# Mutating a minibinder against ribosomal protein uS5

The target is small ribosomal subunit protein uS5 from the Parcubacteria group.

Target sequence: MNQQNNRQFQPQAGGPPGNAPRPFFGFGGRGGPHGRDGSRRREPRPMRREEFKDKVIDLRRVTRVVAGGKRFRFRVTVVIGDEKGRVGVGVAKGLDVITAIGKAKEDAKKNIIAVRLKGSTISHDVEAKYSAAKVRIKPASEGSGLRAGGSVRVVLSLAGVKDATAKCLGRTPNKLTNALATVEALKQLKA

Starting binder: EDEEEEEFYRRVVRILEEYREQREDSNASFAAAFNEVFALAEEVGASDEQFDAVEDFVMDFWLDQ

Structure prediction before any mutation:
């Protein structure tokens, strides 16, 4: 029996998928016909469009062992933010991906912090740990861009940081703990 | 042989690129792309280890710059 996390499938970059793209009306913009009138629509009302954006940063299948065998749930990590100094990270599980995302967004709303930005950047170096993750964020000059990887980049971007450099100093690939370390670092920013 | 693995990941990339090109940044579109990739992995009989690798690949693709 092979180990978990074995890299039997190594992605090859590239690949020329080039191909026959699908017609773009796949979801028709949303909202198929209502079999009954409006009883269950997508969202009852949209969030304010530019108030909070969101992005999934991690999606994993998790296994439950039950009497009949294995059951799967999805654990989703989401970052929400307004790009104006508010950002939050949420995690939830659900039986399907859409449900898990919705729950994770609600969890993220409970965890929103206010970040003290200095224009498009931050005012000073900050560094924080969360579990095995350790993230350091440094200011950068206007126009330098955001140099950060993975989930750290998403947190900084949705928080409204446009110019900064961040490094993941911990050696964990865990996207959630790296995002939470980023949030803890952002909390240290002072006026 | 690695040809089957390469073909699988070509199909995965095609699904993900189509999703990205739609420019509709919605949770429903993301979930649909992921579910399509997940169904493909089940179709080819992916092991638990292969599912973990596919999940990592999808998230790395999704988070690219």
């Amino acid at each position: 029996m092979n180990q978990q996390n074995n890299r039997q499938f190594q992605p090859q970059a590239g690949g020329p998928p080039g191909n026959a793209p699908r017609p773009f009306f796949g979801f028709g913009g949303r909202g198929g016909p209502h079999g009954r009138d409006g009883s269950r629509r997508r969202e009852p009302r949209p969030m304010r469009r530019e108030e909070f954006k969101d992005k999934v940063i991690d999606l994993r299948r998790v296994t439950r062992v039950v009497a009949g065998g294995k059951r799967f749930r999805f654990r989703v990590t989401v970052v929400i933010g307004d790009e104006k100094g508010r950002v939050g990270v949420g995690v939830a599980k659900g039986l399907d991906v859409i449900t898990a995302i919705g729950k994770a967004k609600e969890d993220a709303k409970k965890n929103i912090i206010a970040v003290r930005l200095k224009g498009s950047t931050i005012s000073h170096d900050v560094e924080a740990k969360y579990s095995a993750a350790k993230v350091r964020i440094k200011p950068a000059s206007e126009g330098s861009g955001l140099r950060a990887g993975g989930s750290v980049r998403v947190v900084l971007s949705l928080a409204g940081v446009k110019d900064a450099t961040a490094k993941c100093l911990g050696r964990t690939p865990n996207k959630l703990t790296n995002a939470l370390a980023t949030v803890e670092a952002l909390k240290q920013l002072k006026a | 042989e690695d040809e089957e693995e390469e073909e699988f990941y070509r199909r995965v990339v095609r699904i993900l690129e189509e999703y990205r090109e739609q420019r509709e940044d919605s949770n429903a579109s993301f979930a649909a792309a992921f579910n399509e990739v997940f169904a493909l992995a089940e179709e080819v009989g992916a092991s638990d280890e292969q599912f973990d690798a596919v999940e990592d690949f999808v998230m790395d693709f999704w988070l690219d710059q």

All structures and outcomes here are computed predictions, not experimental measurements.

## Step 1

Suppose the starting binder, our first baseline, receives F34→W, F51→Y and D52→T. What happens to binding?

Result: Probably little change, so the baseline stays. In helix 2, W34 keeps target L59 but trades target F74 for V97, one hydrophobic neighbour for another. In helix 3, Y51 still rests against target R61, and T52 only grazes target R60.

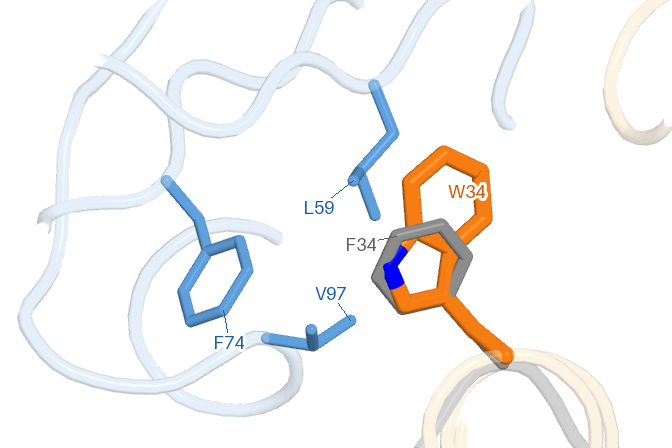
F34→W near target L59, F74 and V97, with the old side chain gray, the new one orange and target residues blue. Here and below, any dashes link polar atoms that lie close in one sampled model; some don't hold up in repeat predictions, and the text doesn't count them.

## Step 2

How does a binder with E17→W, E36→W and W62→R compare with the baseline?

Result: It probably underperforms, and is dropped. Binder positions 17 and 36 make no lasting target contact. W62's backbone hydrogen bond to target K55 disappears, and R62 puts a positive charge beside that lysine, suggesting repulsion.

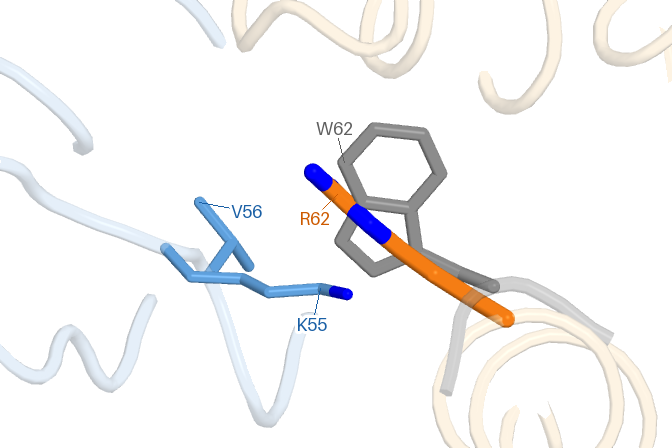
W62→R near target K55 and V56.

## Step 3

What happens to affinity with E42→Q, M59→I and L63→N?

Result: Predicted affinity rises, and this becomes the baseline. Binder I59 keeps methionine's contacts along target strand residues V56 to L59, while Q42 brushes target F72. N63 gives up leucine's contacts with target I57 and K175 but hydrogen-bonds to the target's V56 backbone.

As the binder resettles, its D52 and D56 gain salt bridges to target R60 and K175 respectively, though D56 also nears the like-charged target D58. The added polar bonds may explain the gain.

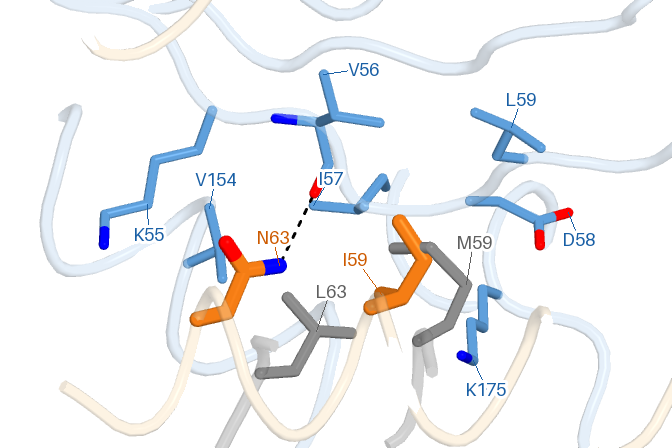
M59→I and L63→N beside target K55 to L59 and K175.

## Step 4

What should we expect from A28→F, E55→R and D56→L?

Result: Binding is likely much impaired; the baseline stands. Binder E55 loses its salt bridge to target R60 and its hydrogen bond to the target's R61 backbone. R55 pairs with target D58 instead, but sits near the positive R60. Binder L56 forfeits salt bridges to target R60 and K175, and F28 finds no stable partner. Removing two acids from this basic patch is the probable cost.

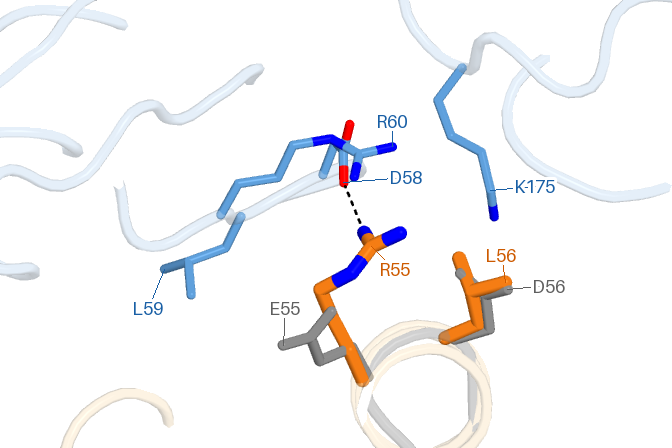
E55→R and D56→L near target D58, R60 and K175, with the old binder laid onto the new pose.

## Step 5

Suppose E55→R is paired with D60→S. How does binding respond?

Result: It probably weakens, so neither is kept. Binder R55 again reaches target D58, but lies near the positive target R60 and K175. S60 loses aspartate's bridge to K175, and binder D52 lets go of R60. One new charge pair apparently cannot replace those lost.

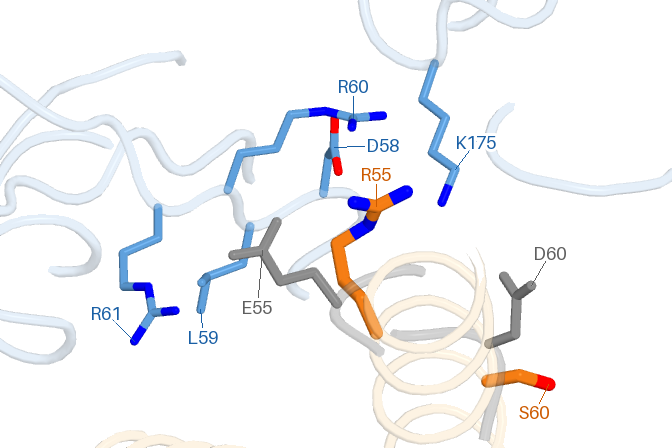
E55→R and D60→S near target D58, R60, R61 and K175.

## Step 6

How do F34→Y, Q50→D and F61→A fare against the baseline?

Result: The variant probably underperforms and is set aside. Binder Y34 keeps phenylalanine's contacts with target L59, F74 and V97, and binder positions 50 and 61 have no steady partner before or after. The binder shifts, but the contacts do not explain the decline.

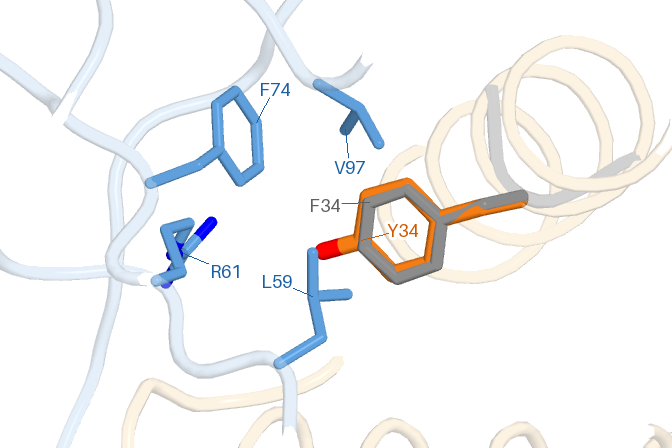
F34→Y near target L59, R61, F74 and V97, with the old binder laid onto the new pose.

## Step 7

What do F30→L and A53→V do to affinity?

Result: Predicted affinity rises, and both join the baseline. Binder L30 retains target V56 but loses target L59 and I101, while V53 has no lasting target contact. The binder sits differently, yet the contacts offer no clear reason for the gain.

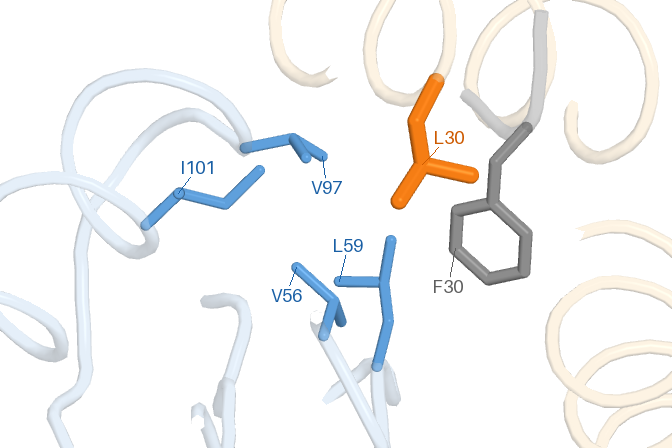
F30→L near target V56, L59, V97 and I101.

## Step 8

What is the expected outcome of F51→D, I59→F and D60→Q?

Result: Binding is likely severely impaired, and all are discarded. No reliable bound arrangement emerges, so only the old contacts can guide us: binder F51 against target R61, I59 along the target strand, and D60 paired with target K175. Lost packing, crowding or lost charge could each contribute.

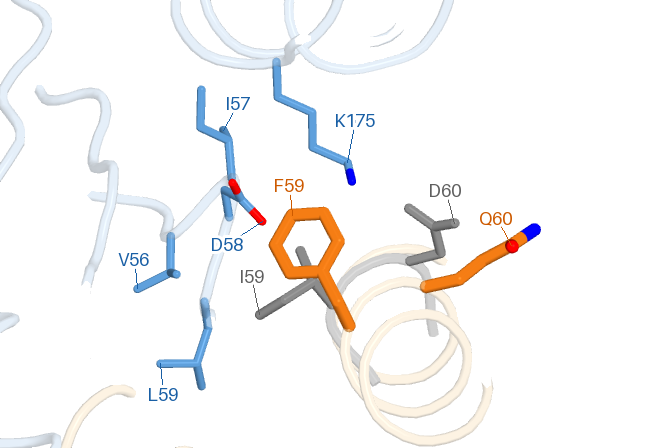
I59→F and D60→Q near target V56 to L59 and K175.

## Step 9

Suppose we introduce E21→R, F34→Y and N35→M. What happens to binding?

Result: It likely improves, giving a new baseline. Binder Y34 keeps its hydrophobic neighbours and adds a hydrogen bond to the target's R61 backbone, absent in step 6. Where N35 only skimmed target V97, the nonpolar M35 lies against both V97 and F74. Binder R21 has no steady partner. Both helix 2 changes plausibly help, though neither is tested alone.

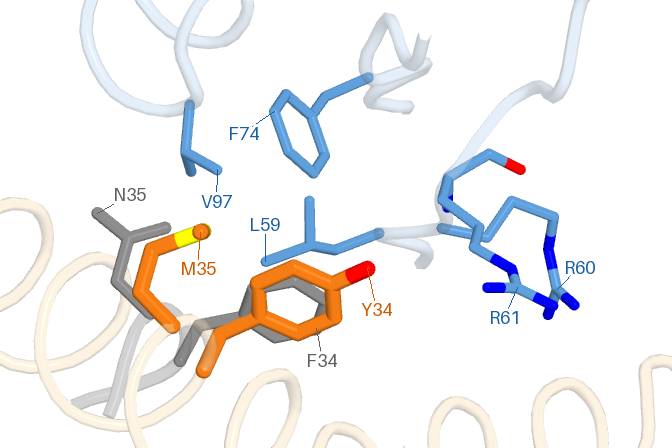
F34→Y and N35→M near target L59, R61, F74 and V97.

## Step 10

How does a binder carrying D52→Y and E55→T measure up?

Result: It probably falls far below the baseline, which stays. Both binder acids lose their salt bridges to target R60: Y52 merely grazes it, and T55 contacts target L59 instead. Binder positions 34 and 55 also lose their bonds to the target's R61 backbone. Neutral side chains seem poor partners for R60.

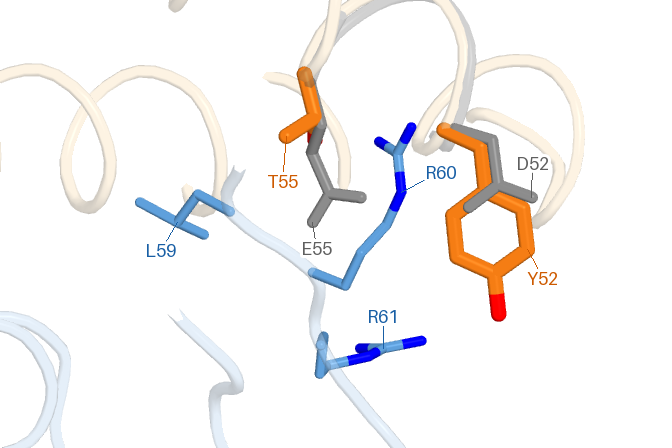
E55→T and D52→Y near target L59, R60 and R61, with the old binder laid onto the new pose.

## Step 11

Where does affinity go with Y34→D and E55→Y?

Result: Predicted affinity falls sharply, and the pair is rejected. The complex cannot be modelled with confidence. Binder D34 would bring charge to the hydrophobic patch of target L59, F74 and V97, while Y55 could not form glutamate's salt bridge to target R60.

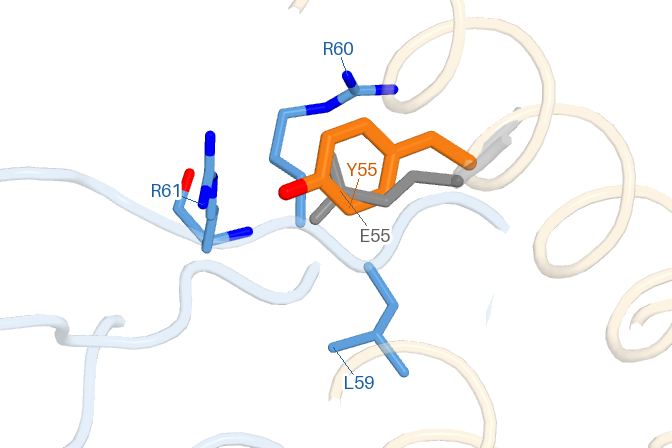
E55→Y near target L59, R60 and R61, with the variant laid onto the earlier design's pose.

## Step 12

What outcome do we expect for L30→M, F38→H and E55→N?

Result: Binding is likely impaired, leaving the baseline unchanged. Binder M30 keeps target V56. H38 hydrogen-bonds to target R61 but loses target F72. N55 bonds to the target's L59 backbone, surrendering its links to R60 and R61. The new hydrogen bonds appear not to repay the lost packing and salt bridge.

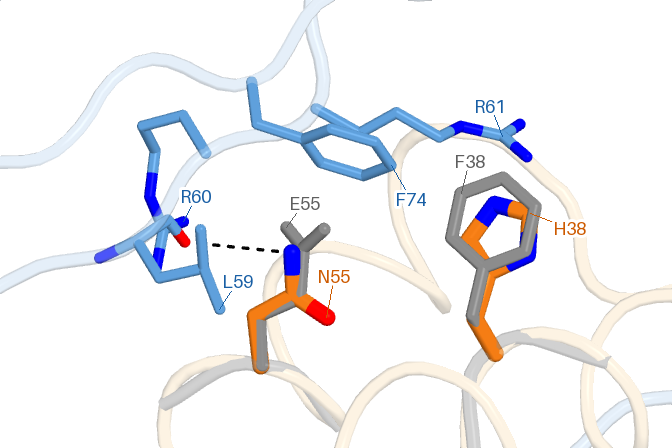
F38→H and E55→N near target L59, R60, R61 and F74, with the old binder laid onto the new pose.

## Step 13

If the binder takes Y34→L and D52→Q, what becomes of binding?

Result: It probably weakens, so both are dropped. Binder L34 holds only target L59, losing F74, V97 and the R61 backbone bond, while Q52 cannot form a salt bridge with target R60. Leucine may be too small to span the patch.

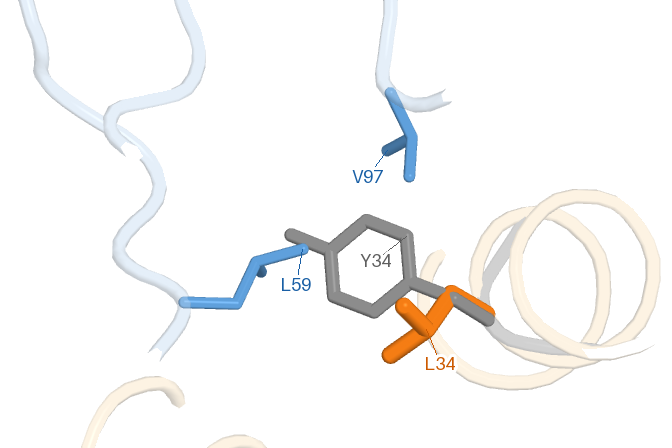
Y34→L near target L59 and V97, with the old binder laid onto the new pose.

## Step 14

How do N27→E, M35→I and F38→G compare with the baseline?

Result: They probably do far worse and are not kept. No trustworthy placement is found. Binder N27 hydrogen-bonds to target D54, which glutamate might repel. Binder I35 may not match methionine's reach, and glycine removes the ring that meets target R61, F72 and F74.

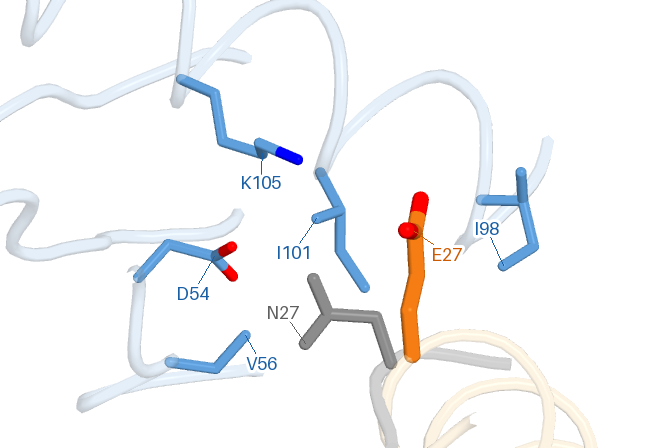
N27→E near target D54, I101 and K105, with the variant laid onto the earlier design's pose.

## Step 15

What happens to affinity under D48→E, F51→N and E55→P?

Result: Predicted affinity drops steeply; the baseline remains. Binder positions 48 and 51 both lose target R61, even though E48 keeps its charge. P55 makes only glancing contact with target L59 and R60, and proline may also distort helix 3.

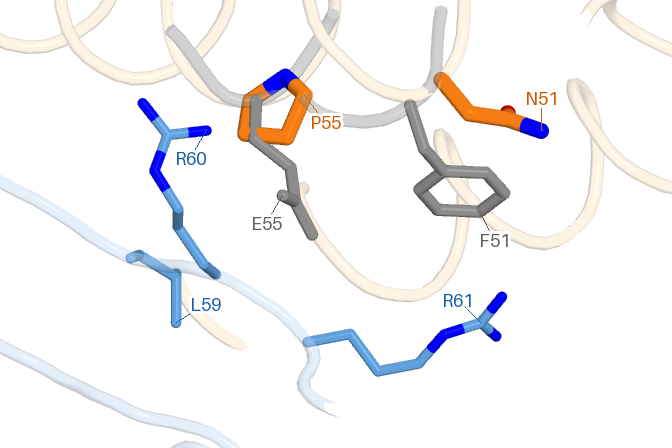
E55→P and F51→N near target L59, R60 and R61.

## Step 16

What is expected of L30→F, F51→Y and E55→D?

Result: Binding is likely impaired, and none is adopted. Binder F30 regains target L59 and I101, and Y51 stays against target R61. D55 keeps the R61 backbone bond but loses target R60, suggesting that aspartate is too short. Binder Y34 also loses its hydrogen bond.

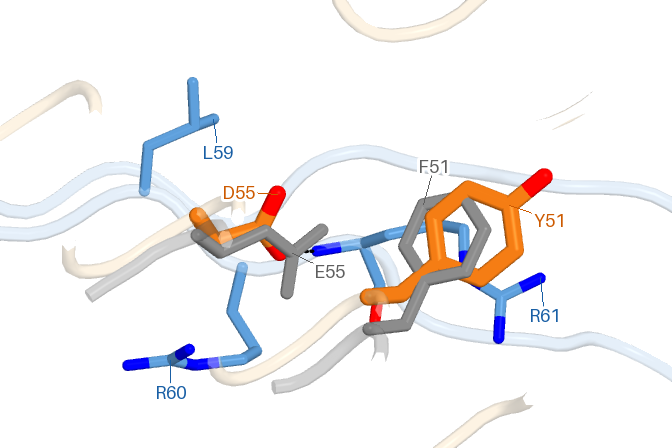
E55→D and F51→Y near target L59, R60 and R61.

## Step 17

Suppose we make F38→L, F51→N and E55→A. How does binding change?

Result: It probably weakens greatly, so the baseline holds. Binder L38 loses target F72, N51 scarcely reaches target R61, and A55 loses both of glutamate's polar links. Binder D48 and Y34 also release R61, so the network around that arginine seems to unravel.

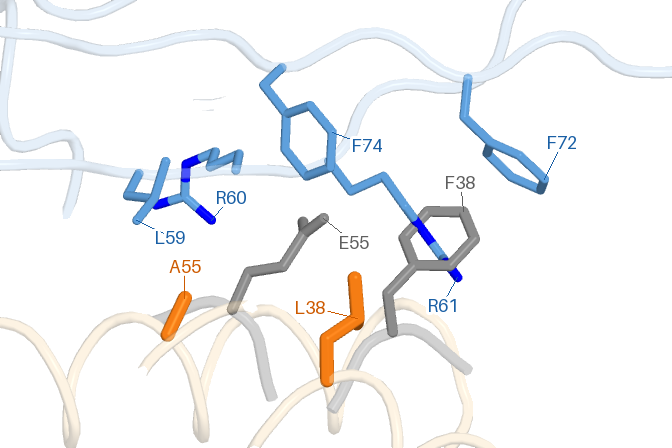
F38→L and E55→A near target R60, R61, F72 and F74.

## What this target wants

The best design comes from step 9 and is predicted to bind far better than the start, with a confidently modelled interface. It carries E21→R, F30→L, F34→Y, N35→M, E42→Q, A53→V, M59→I and L63→N.

Final binder: EDEEEEEFYRRVVRILEEYRRQREDSNASLAAAYMEVFALAQEVGASDEQFDVVEDFVIDFWNDQ

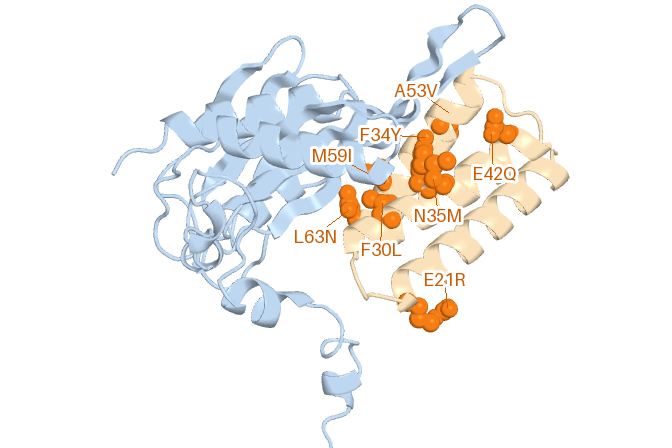
The whole final complex, with the target pale blue, the binder pale orange and side chains that differ from the start as orange spheres.

The predictions favor a hydrophobic face on binder helix 2. L30 meets target V56, A31 meets V97 and I98, and an aromatic at 34, together with M35 and F38, covers target L59, F72, F74 and V97. Binder N27 adds a hydrogen bond to target D54.

On helix 3, they favor acids facing the target's basic residues: binder D48 for R61; D52, E55 and D56 for R60; and D56 and D60 for K175. Glutamate at 55 reaches both target R60 and the R61 backbone, and every variant replacing it fares worse, though always alongside other mutations. A ring at binder position 51 suits target R61, while I59 and N63 supply packing and a hydrogen bond along the target strand.

The predictions argue against neutralizing or reversing those acids, shrinking the rings at binder positions 34, 38 and 51, or placing positive charge beside target K55 or R60.